# Nanobody substitutions against Vibrio cholerae CitB

Target, the transcriptional regulatory protein CitB (possibly one domain of it): MNQRHVDELFNFQAKTDQLDGLPKGIDELTLIKIQEIYHHEPQAAYTAELLGQAIGISKTTARRYLEYCVASGFLEACIQHGRVGRPERLYQKR

Starting nanobody, numbered sequentially along the chain: QVQLQESGGGSVQAGGSLKLSCAASGRTDDIDTWGWFRQAPGQDREFVATINIFGVTRYADSVKGRFTISRDNAKNTGYLQMNSLKPEDTAVYYCAAAEGVAYYGEGDYDYWGQGTQVTVSS

Predicted complex (target, then binder):
Amino acid sequence: MNQRHVDELFNFQAKTDQLDGLPKGIDELTLIKIQEIYHHEPQAAYTAELLGQAIGISKTTARRYLEYCVASGFLEACIQHGRVGRPERLYQKR
Amino acid sequence: QVQLQESGGGSVQAGGSLKLSCAASGRTDDIDTWGWFRQAPGQDREFVATINIFGVTRYADSVKGRFTISRDNAKNTGYLQMNSLKPEDTAVYYCAAAEGVAYYGEGDYDYWGQGTQVTVSS
């Protein structure tokens, strides 16, 4: 995560009335952290568990953010054939 | 790698409206953020509005409530609807695009259009 962008976001939010339309439980700062991961590694593919580990949030919270990223058009999801009897979604840029 | 072209500029009387468009070509899948800036004669280029991939918008105080930024990802196009125009809005308007996070700093944006003139007469 670029620290200058994080600092700019905090300053911008403090000085502006934020009417972002984001759902409850979806915070723009966390979305930006996810965006920065894929900006630095455009070929990256993550499960909710791995993304959660990378940015320090629970798997459940990470899945919520990643599904929002899919709905917004930032990411796409496909099925990963992983452990027996438990297919997982893999999140990547389009 | 991305080329931007503005359109929709022109002359209008105070109180009027204009809608600017910015068409992107090239590797447009990489555009996360659209921005609009403007430059009046003898002035530094200034931030007008930005919209990120998640749909979050931010505006300069001078245009808040009058201008609306939007985007159409299927058409690879950004827009700036300008209502209640004032003579002070007279400037060359530039669209900008970024492959990542961008806010009000010109340096955040990777690609720039050539500019389109907007003139508001009293």

All complexes here are modeled, so both structures and binding outcomes are predictions rather than measurements.

## Trial 1: E99→K

What does reversing a charge in the binder's CDR3 do?

Result: Predicted binding is stronger. E99 makes a backbone hydrogen bond to target H39, whereas K99 only grazes it, so the contacts do not explain the gain. Lysine may better suit a target site that includes acidic residues. This variant becomes the parent sequence.

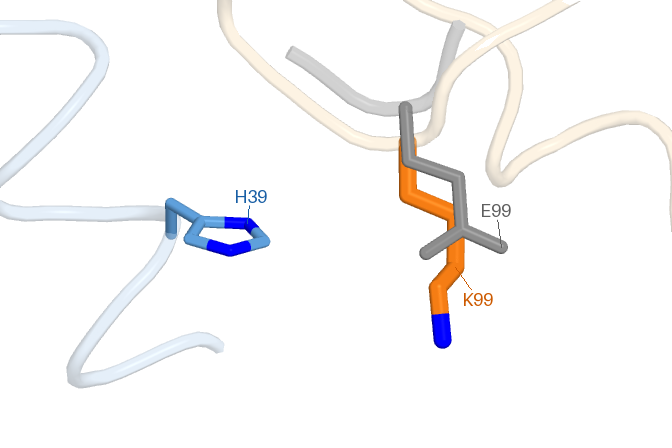
E99→K beside target H39, with the old side chain gray, the new one orange and target residues blue. Only one of the repeated predictions is pictured each time, with dashes for its possible hydrogen bonds; the description keeps to bonds found in a majority of the models.

## Trial 2: D32→N, F54→W, K99→R

Can each CDR take a related residue at the same time?

Result: The variant ranks far lower, with no reliable placement on the target. In the parent sequence, D32 hydrogen-bonds to target Q35 and forms a salt bridge with K93, while F54 nestles among target L31, Q35, Y68, C69 and F74. Lost charge at 32 or added bulk at 54 could be responsible, but no substitution is isolated.

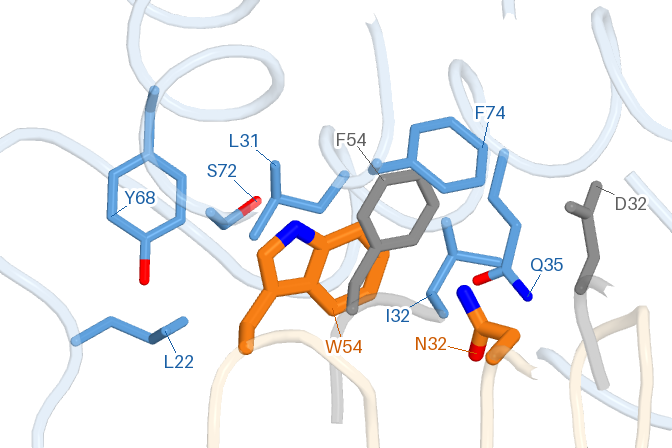
F54→W and D32→N near target L31, Q35, Y68 and F74.

## Trial 3: R58→Y

How does tyrosine compare with arginine in CDR2?

Result: Predicted binding is much weaker, and the modeled complex becomes uncertain. R58 forms a salt bridge with target E28. Neutral tyrosine cannot reproduce that pairing, which suggests that it helps anchor the binder.

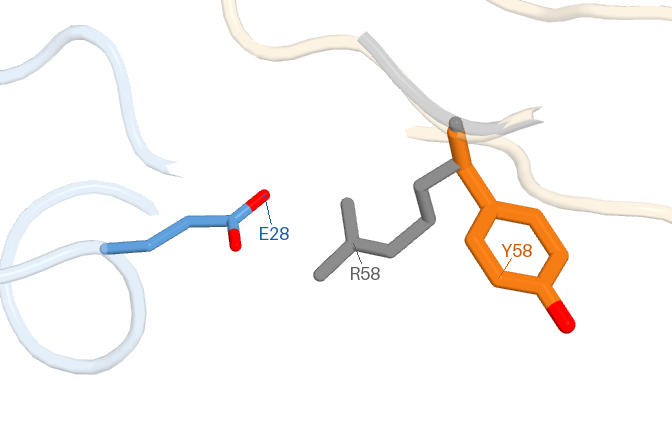
R58→Y near target E28, with the variant laid onto the earlier design's pose.

## Trial 4: N52→R

What about introducing arginine elsewhere in CDR2?

Result: This ranks far lower, and no dependable binding position emerges. N52 hydrogen-bonds to target E28. Although arginine complements that residue's charge, it may be too long for the space asparagine occupies.

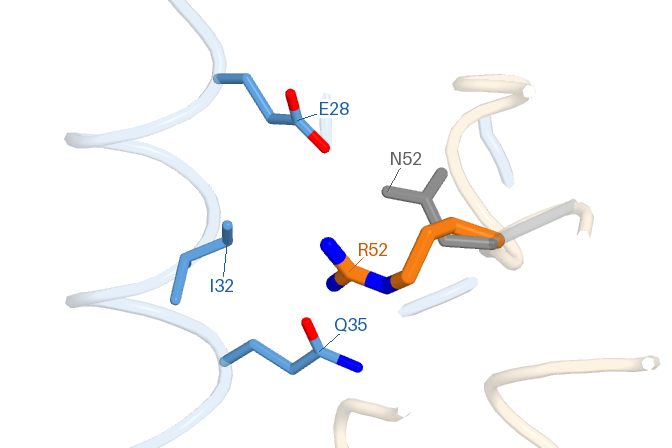
N52→R near target E28, I32 and Q35, overlaid on the earlier design's pose.

## Trial 5: F54→L, R58→K, V101→W

What happens when two CDR2 side chains shrink and one in CDR3 grows?

Result: Predicted binding weakens sharply, leaving the arrangement of the chains in doubt. The substitutions alter the ring at 54, the partner of target E28, and a valine resting against target I32 and Q35. Their effects cannot be separated.

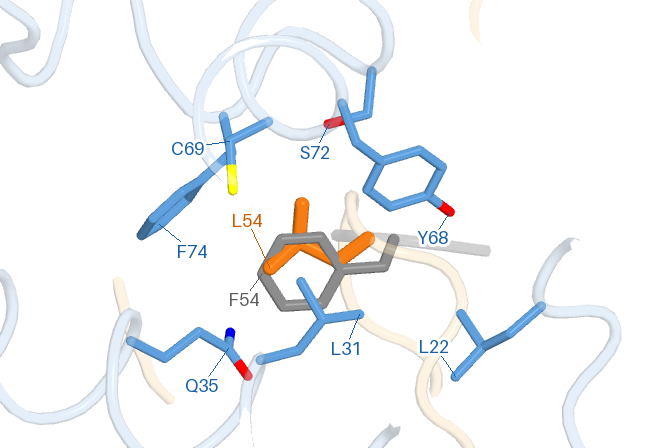
F54→L among target L31, Q35, Y68, C69 and F74.

## Trial 6: T57→D, R58→K, G100→N

How do these polar replacements in CDR2 and CDR3 fare?

Result: They rank far lower, without a trustworthy complex. In the parent sequence, T57 has no consistent target contact and G100 only brushes target Q35 and H39. Lysine keeps the charge at 58 but may reach target E28 less well, though either accompanying substitution could also be the cause.

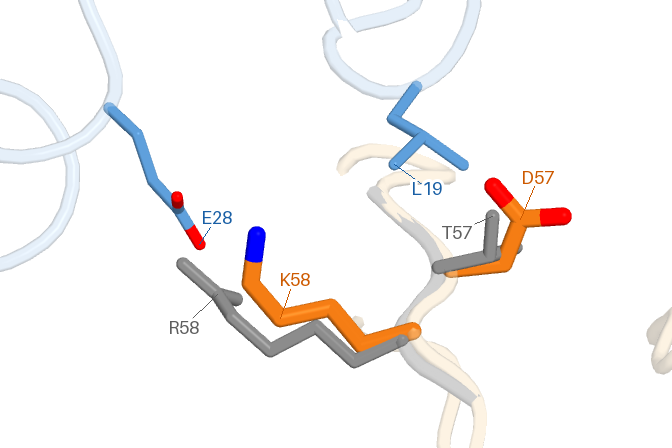
R58→K and T57→D near target L19 and E28, overlaid on the earlier design's pose.

## Trial 7: Y103→W

Does a larger aromatic ring in CDR3 help?

Result: Predicted binding is weaker. Y103 just grazes target I32, while W103 lies against target H5, E8 and L9. Binder R58 and Y104 also gain contact with target F12, although V101 loses target Q35. The contacts give no clear reason for the decline, and touching more of the target is evidently no guarantee of a higher rank.

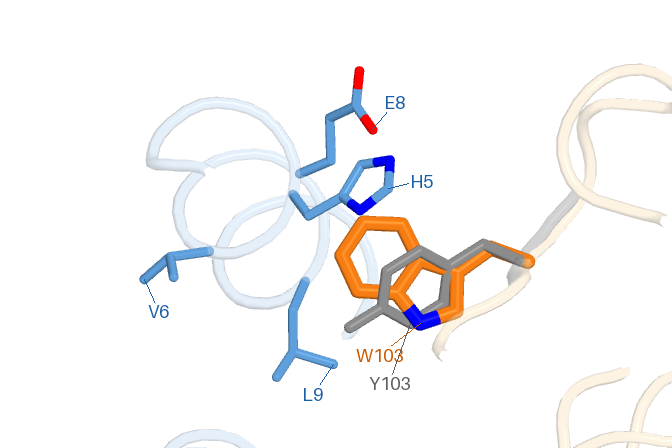
Y103→W near target H5, E8 and L9, with the old binder laid onto the new pose.

## Trial 8: V101→F

Can this CDR3 position take an aromatic side chain?

Result: The design ranks much lower and cannot be placed with confidence. V101 sits against I32 and Q35 on a target helix, where a broad, rigid ring may be hard to accommodate.

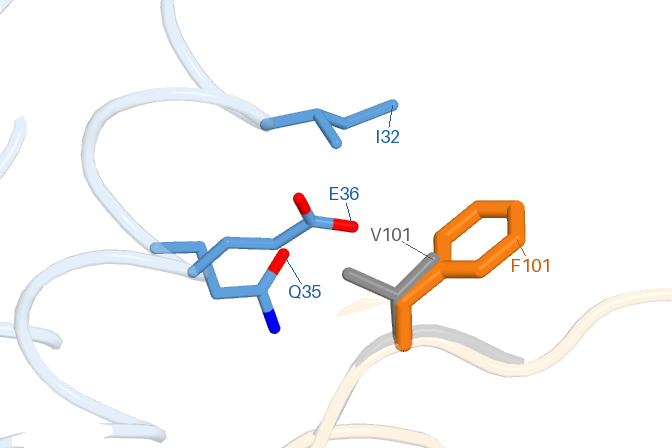
V101→F near target I32, Q35 and E36, overlaid on the earlier design's pose.

## Trial 9: V101→L

What about leucine at the same position?

Result: Predicted binding is weaker. L101 keeps valine's contacts with target I32 and Q35 and adds H5 and E36, but the binder moves. Its F47 and R58 gain target F12, while F54 loses target Q35. Extra hydrophobic bulk at 101 may disturb the fit elsewhere.

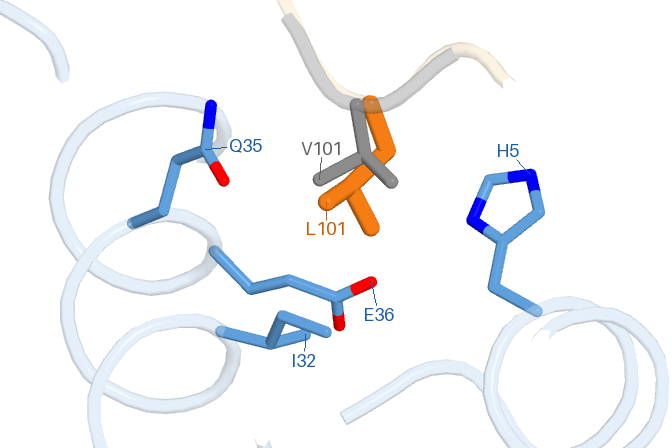
V101→L near target H5, I32, Q35 and E36, with the old binder laid onto the new pose.

## Trial 10: F54→M

Can a flexible hydrophobic chain stand in for this CDR2 ring?

Result: The variant ranks far lower, with its position on the target unresolved. F54 fits among target L31, Q35, Y68, C69 and F74, and makes a backbone hydrogen bond to Y68. Methionine's failure suggests that shape matters here as well as hydrophobicity, consistent with the earlier variants containing leucine or tryptophan.

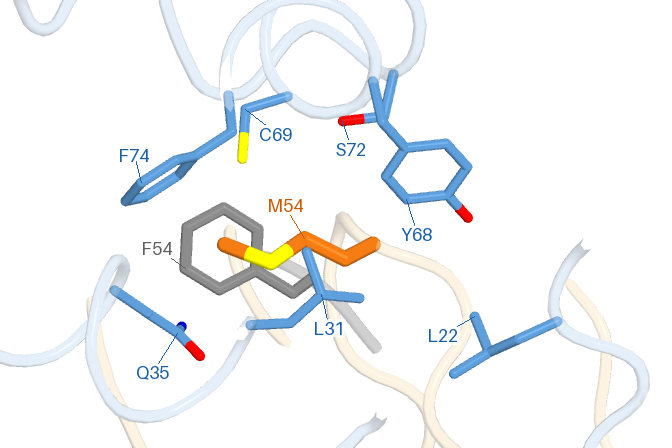
F54→M among target L31, Q35, Y68, C69 and F74.

## Trial 11: D32→E, T57→G, G105→S

What comes of lengthening a CDR1 acid while changing small residues in CDR2 and CDR3?

Result: Predicted binding is stronger. E32 keeps aspartate's contacts with target Q35, F74 and K93, and its longer chain also reaches and hydrogen-bonds to H39. G57 brushes target L19, and S105 makes no lasting contact. Elsewhere, V101 trades target Q35 for H5, and Y104 gains target F12. Glutamate's reach is a plausible cause but is not isolated, and all three substitutions enter the parent sequence.

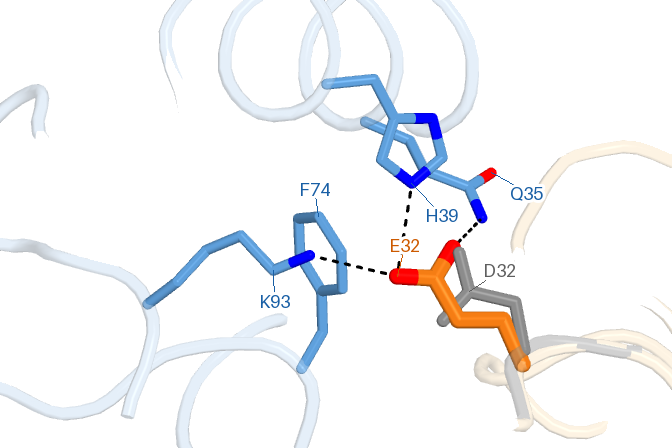
D32→E near target Q35, H39, F74 and K93, with the old binder laid onto the new pose.

## Trial 12: G100→E

Is there room for an acid in place of this CDR3 glycine?

Result: It ranks far lower. G100 lightly touches target Q35 and H39; E100 presses against H39, while binder V101 loses target H5. The loop may need glycine's flexibility, or the negative charge may be unwelcome near target E36.

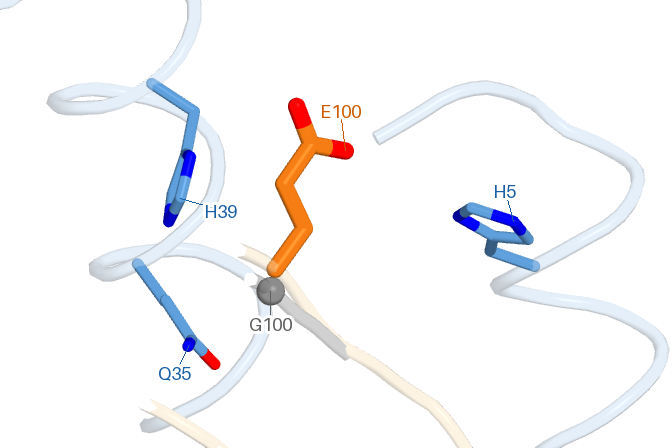
G100→E near target H5, Q35 and H39.

## Trial 13: V101→R

How does a positive charge fare at this CDR3 position?

Result: Predicted binding is stronger. V101 contacts target H5 and I32, whereas R101 lies along I32, Q35 and E36 and forms a salt bridge with E36. Arginine's flexible stem can cover the helix while its tip pairs with the acid, which probably separates it from leucine and phenylalanine. R101 joins the parent sequence.

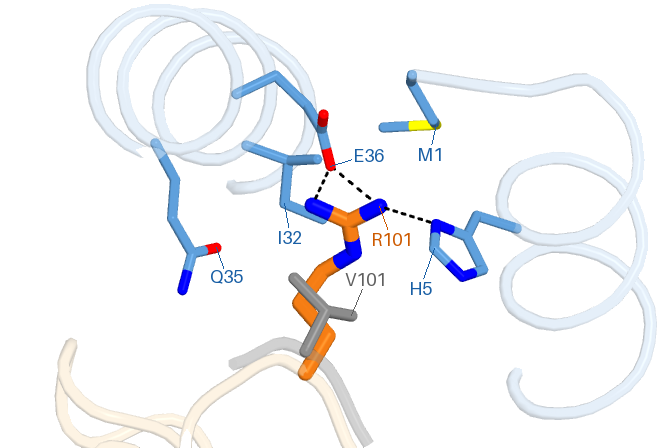
V101→R near target H5, I32, Q35 and E36.

## Trial 14: E32→D, I53→W, Y104→R

What follows from a shorter acid in CDR1, tryptophan in CDR2 and arginine in CDR3?

Result: The combination ranks far lower and yields no credible complex. It changes E32's polar network, I53's contact with target F74 and Y104's contact with target F12 all at once, so no single substitution can be blamed.

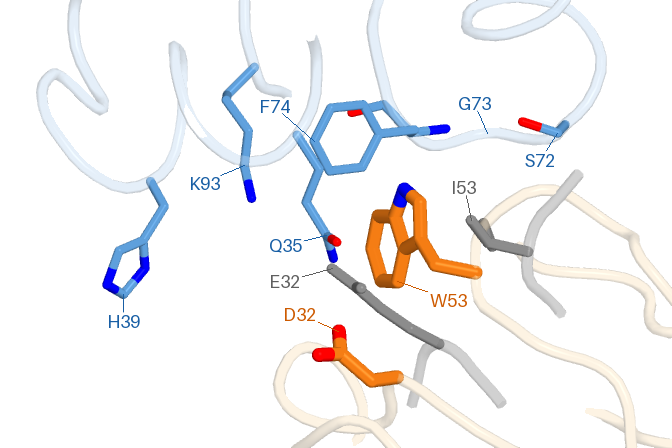
E32→D and I53→W near target Q35, H39, F74 and K93.

## Trial 15: Y104→A

What happens when this CDR3 ring is removed?

Result: Predicted binding is about the same. Alanine gives up tyrosine's contact with target F12, and the binder repositions, with R58 losing target F12, R101 its packing against target E36, and Y103 target L9. The ring appears dispensable, but with no gain, the parent sequence keeps Y104.

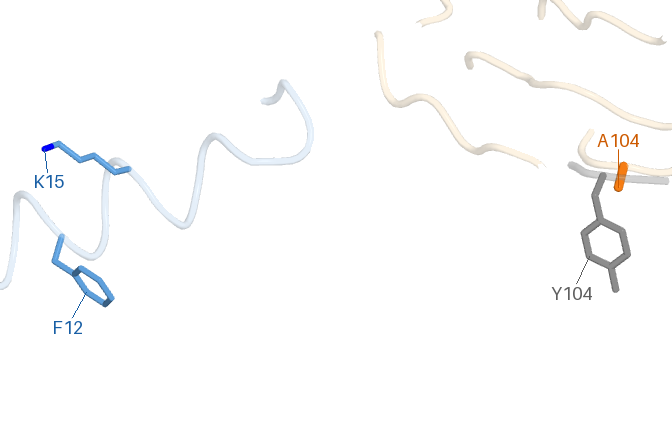
Y104→A near target F12 and K15.

## Trial 16: E32→D, R101→V, G107→S

What if two starting residues return alongside a new CDR3 serine?

Result: Predicted binding is much weaker. The binder settles differently, and D32 retains only the hydrogen bond to target Q35. V101 touches the helix but cannot form a salt bridge with target E36, and binder N73 loses its hydrogen bond to the backbone of target S72. S107 stays clear of the target. Trial 13 suggests that losing arginine contributes, though the shares are unknown.

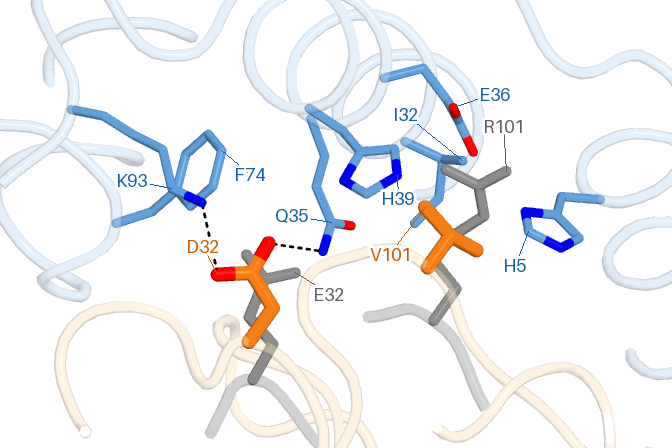
R101→V and E32→D near target I32, Q35, E36, H39 and K93.

## Trial 17: E32→L

Can a hydrophobic residue replace the CDR1 glutamate?

Result: Leucine ranks far lower. It only skims target Q35 and F74, losing the hydrogen bonds to Q35 and H39 and the salt bridge with K93. This isolated substitution suggests that the site rewards a polar, negatively charged group.

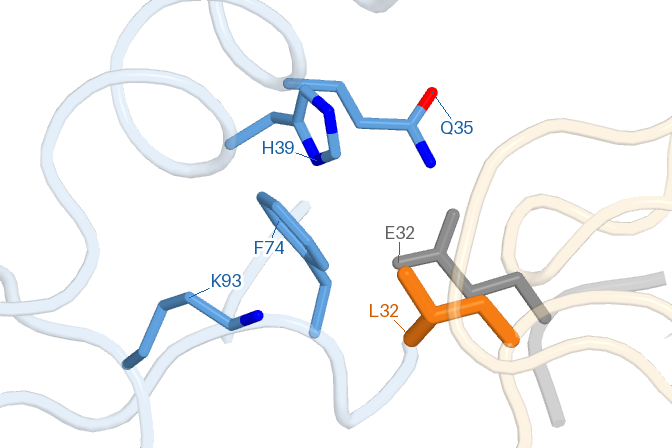
E32→L near target Q35, H39, F74 and K93.

## Trial 18: R101→E

What does reversing the charge at 101 in CDR3 do?

Result: Predicted binding is weaker. E101 gains a hydrogen bond to target H5, but puts a negative charge near target E36, where arginine forms a salt bridge. Trading attraction for repulsion probably outweighs the new bond.

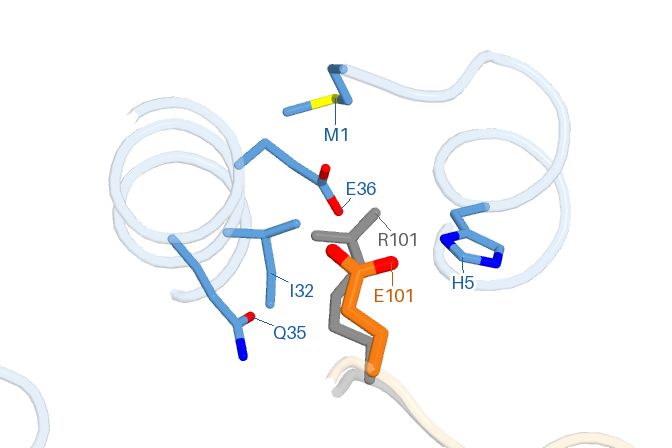
R101→E near target H5, I32, Q35 and E36.

## Trial 19: Y103→E

How does an acid compare with this CDR3 tyrosine?

Result: The rank is essentially unchanged. Y103 rests against target L9 and F12, whereas E103 finds no regular partner. The binder moves, and R58 and Y104 lose target F12 too. These contacts seem to contribute little overall, and the parent sequence keeps Y103.

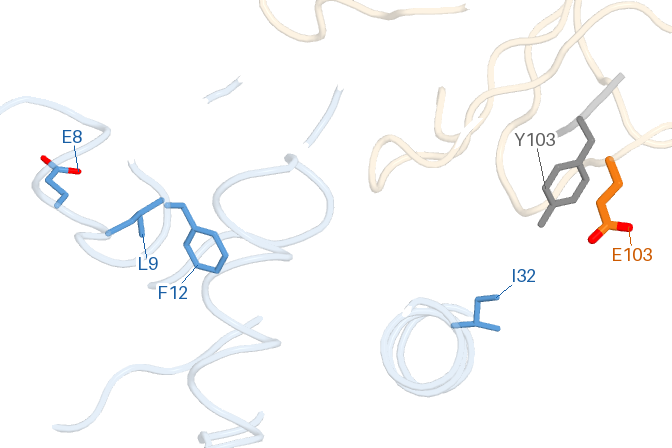
Y103→E near target E8, L9, F12 and I32.

## The resulting design

The best design, from trial 13, carries D32→E, T57→G, E99→K, V101→R and G105→S. It ranks far higher than the starting nanobody, and its interface is confidently modeled.

Its sequence: QVQLQESGGGSVQAGGSLKLSCAASGRTDDIETWGWFRQAPGQDREFVATINIFGVGRYADSVKGRFTISRDNAKNTGYLQMNSLKPEDTAVYYCAAAKGRAYYSEGDYDYWGQGTQVTVSS

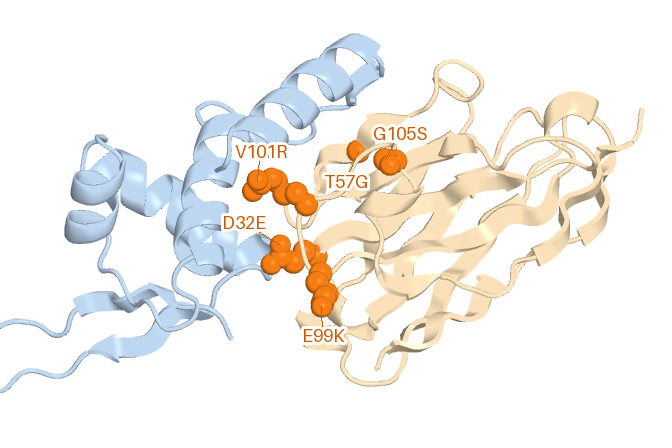
The whole final complex, with the target pale blue, the binder pale orange and side chains that differ from the start as orange spheres.

## What CitB wants from a binder

The predictions favor a well-fitted aromatic residue supported by complementary charges. Binder F54 sits among target L31, Q35, Y68 and F74, with I53 also against F74. Glutamate at 32 reaches target Q35, H39 and K93. Arginine at 58 and asparagine at 52 engage target E28, while arginine at 101 pairs with target E36. Lysine is preferred to glutamate at 99, for less evident reasons.

In the final model, binder G57 and Y59 also make backbone hydrogen bonds with target strand residues L19 and D17, respectively, though their value is not separately tested. Binder Y103 and Y104 cover target F12, yet either ring can be removed with little predicted effect.

The predictions disfavor replacing F54, removing the charge at 32 or 58, putting arginine at 52, placing acids at 99 through 101, and adding hydrophobic bulk at 101 or 103. Matching shape and charge appears to matter more than enlarging the contact area.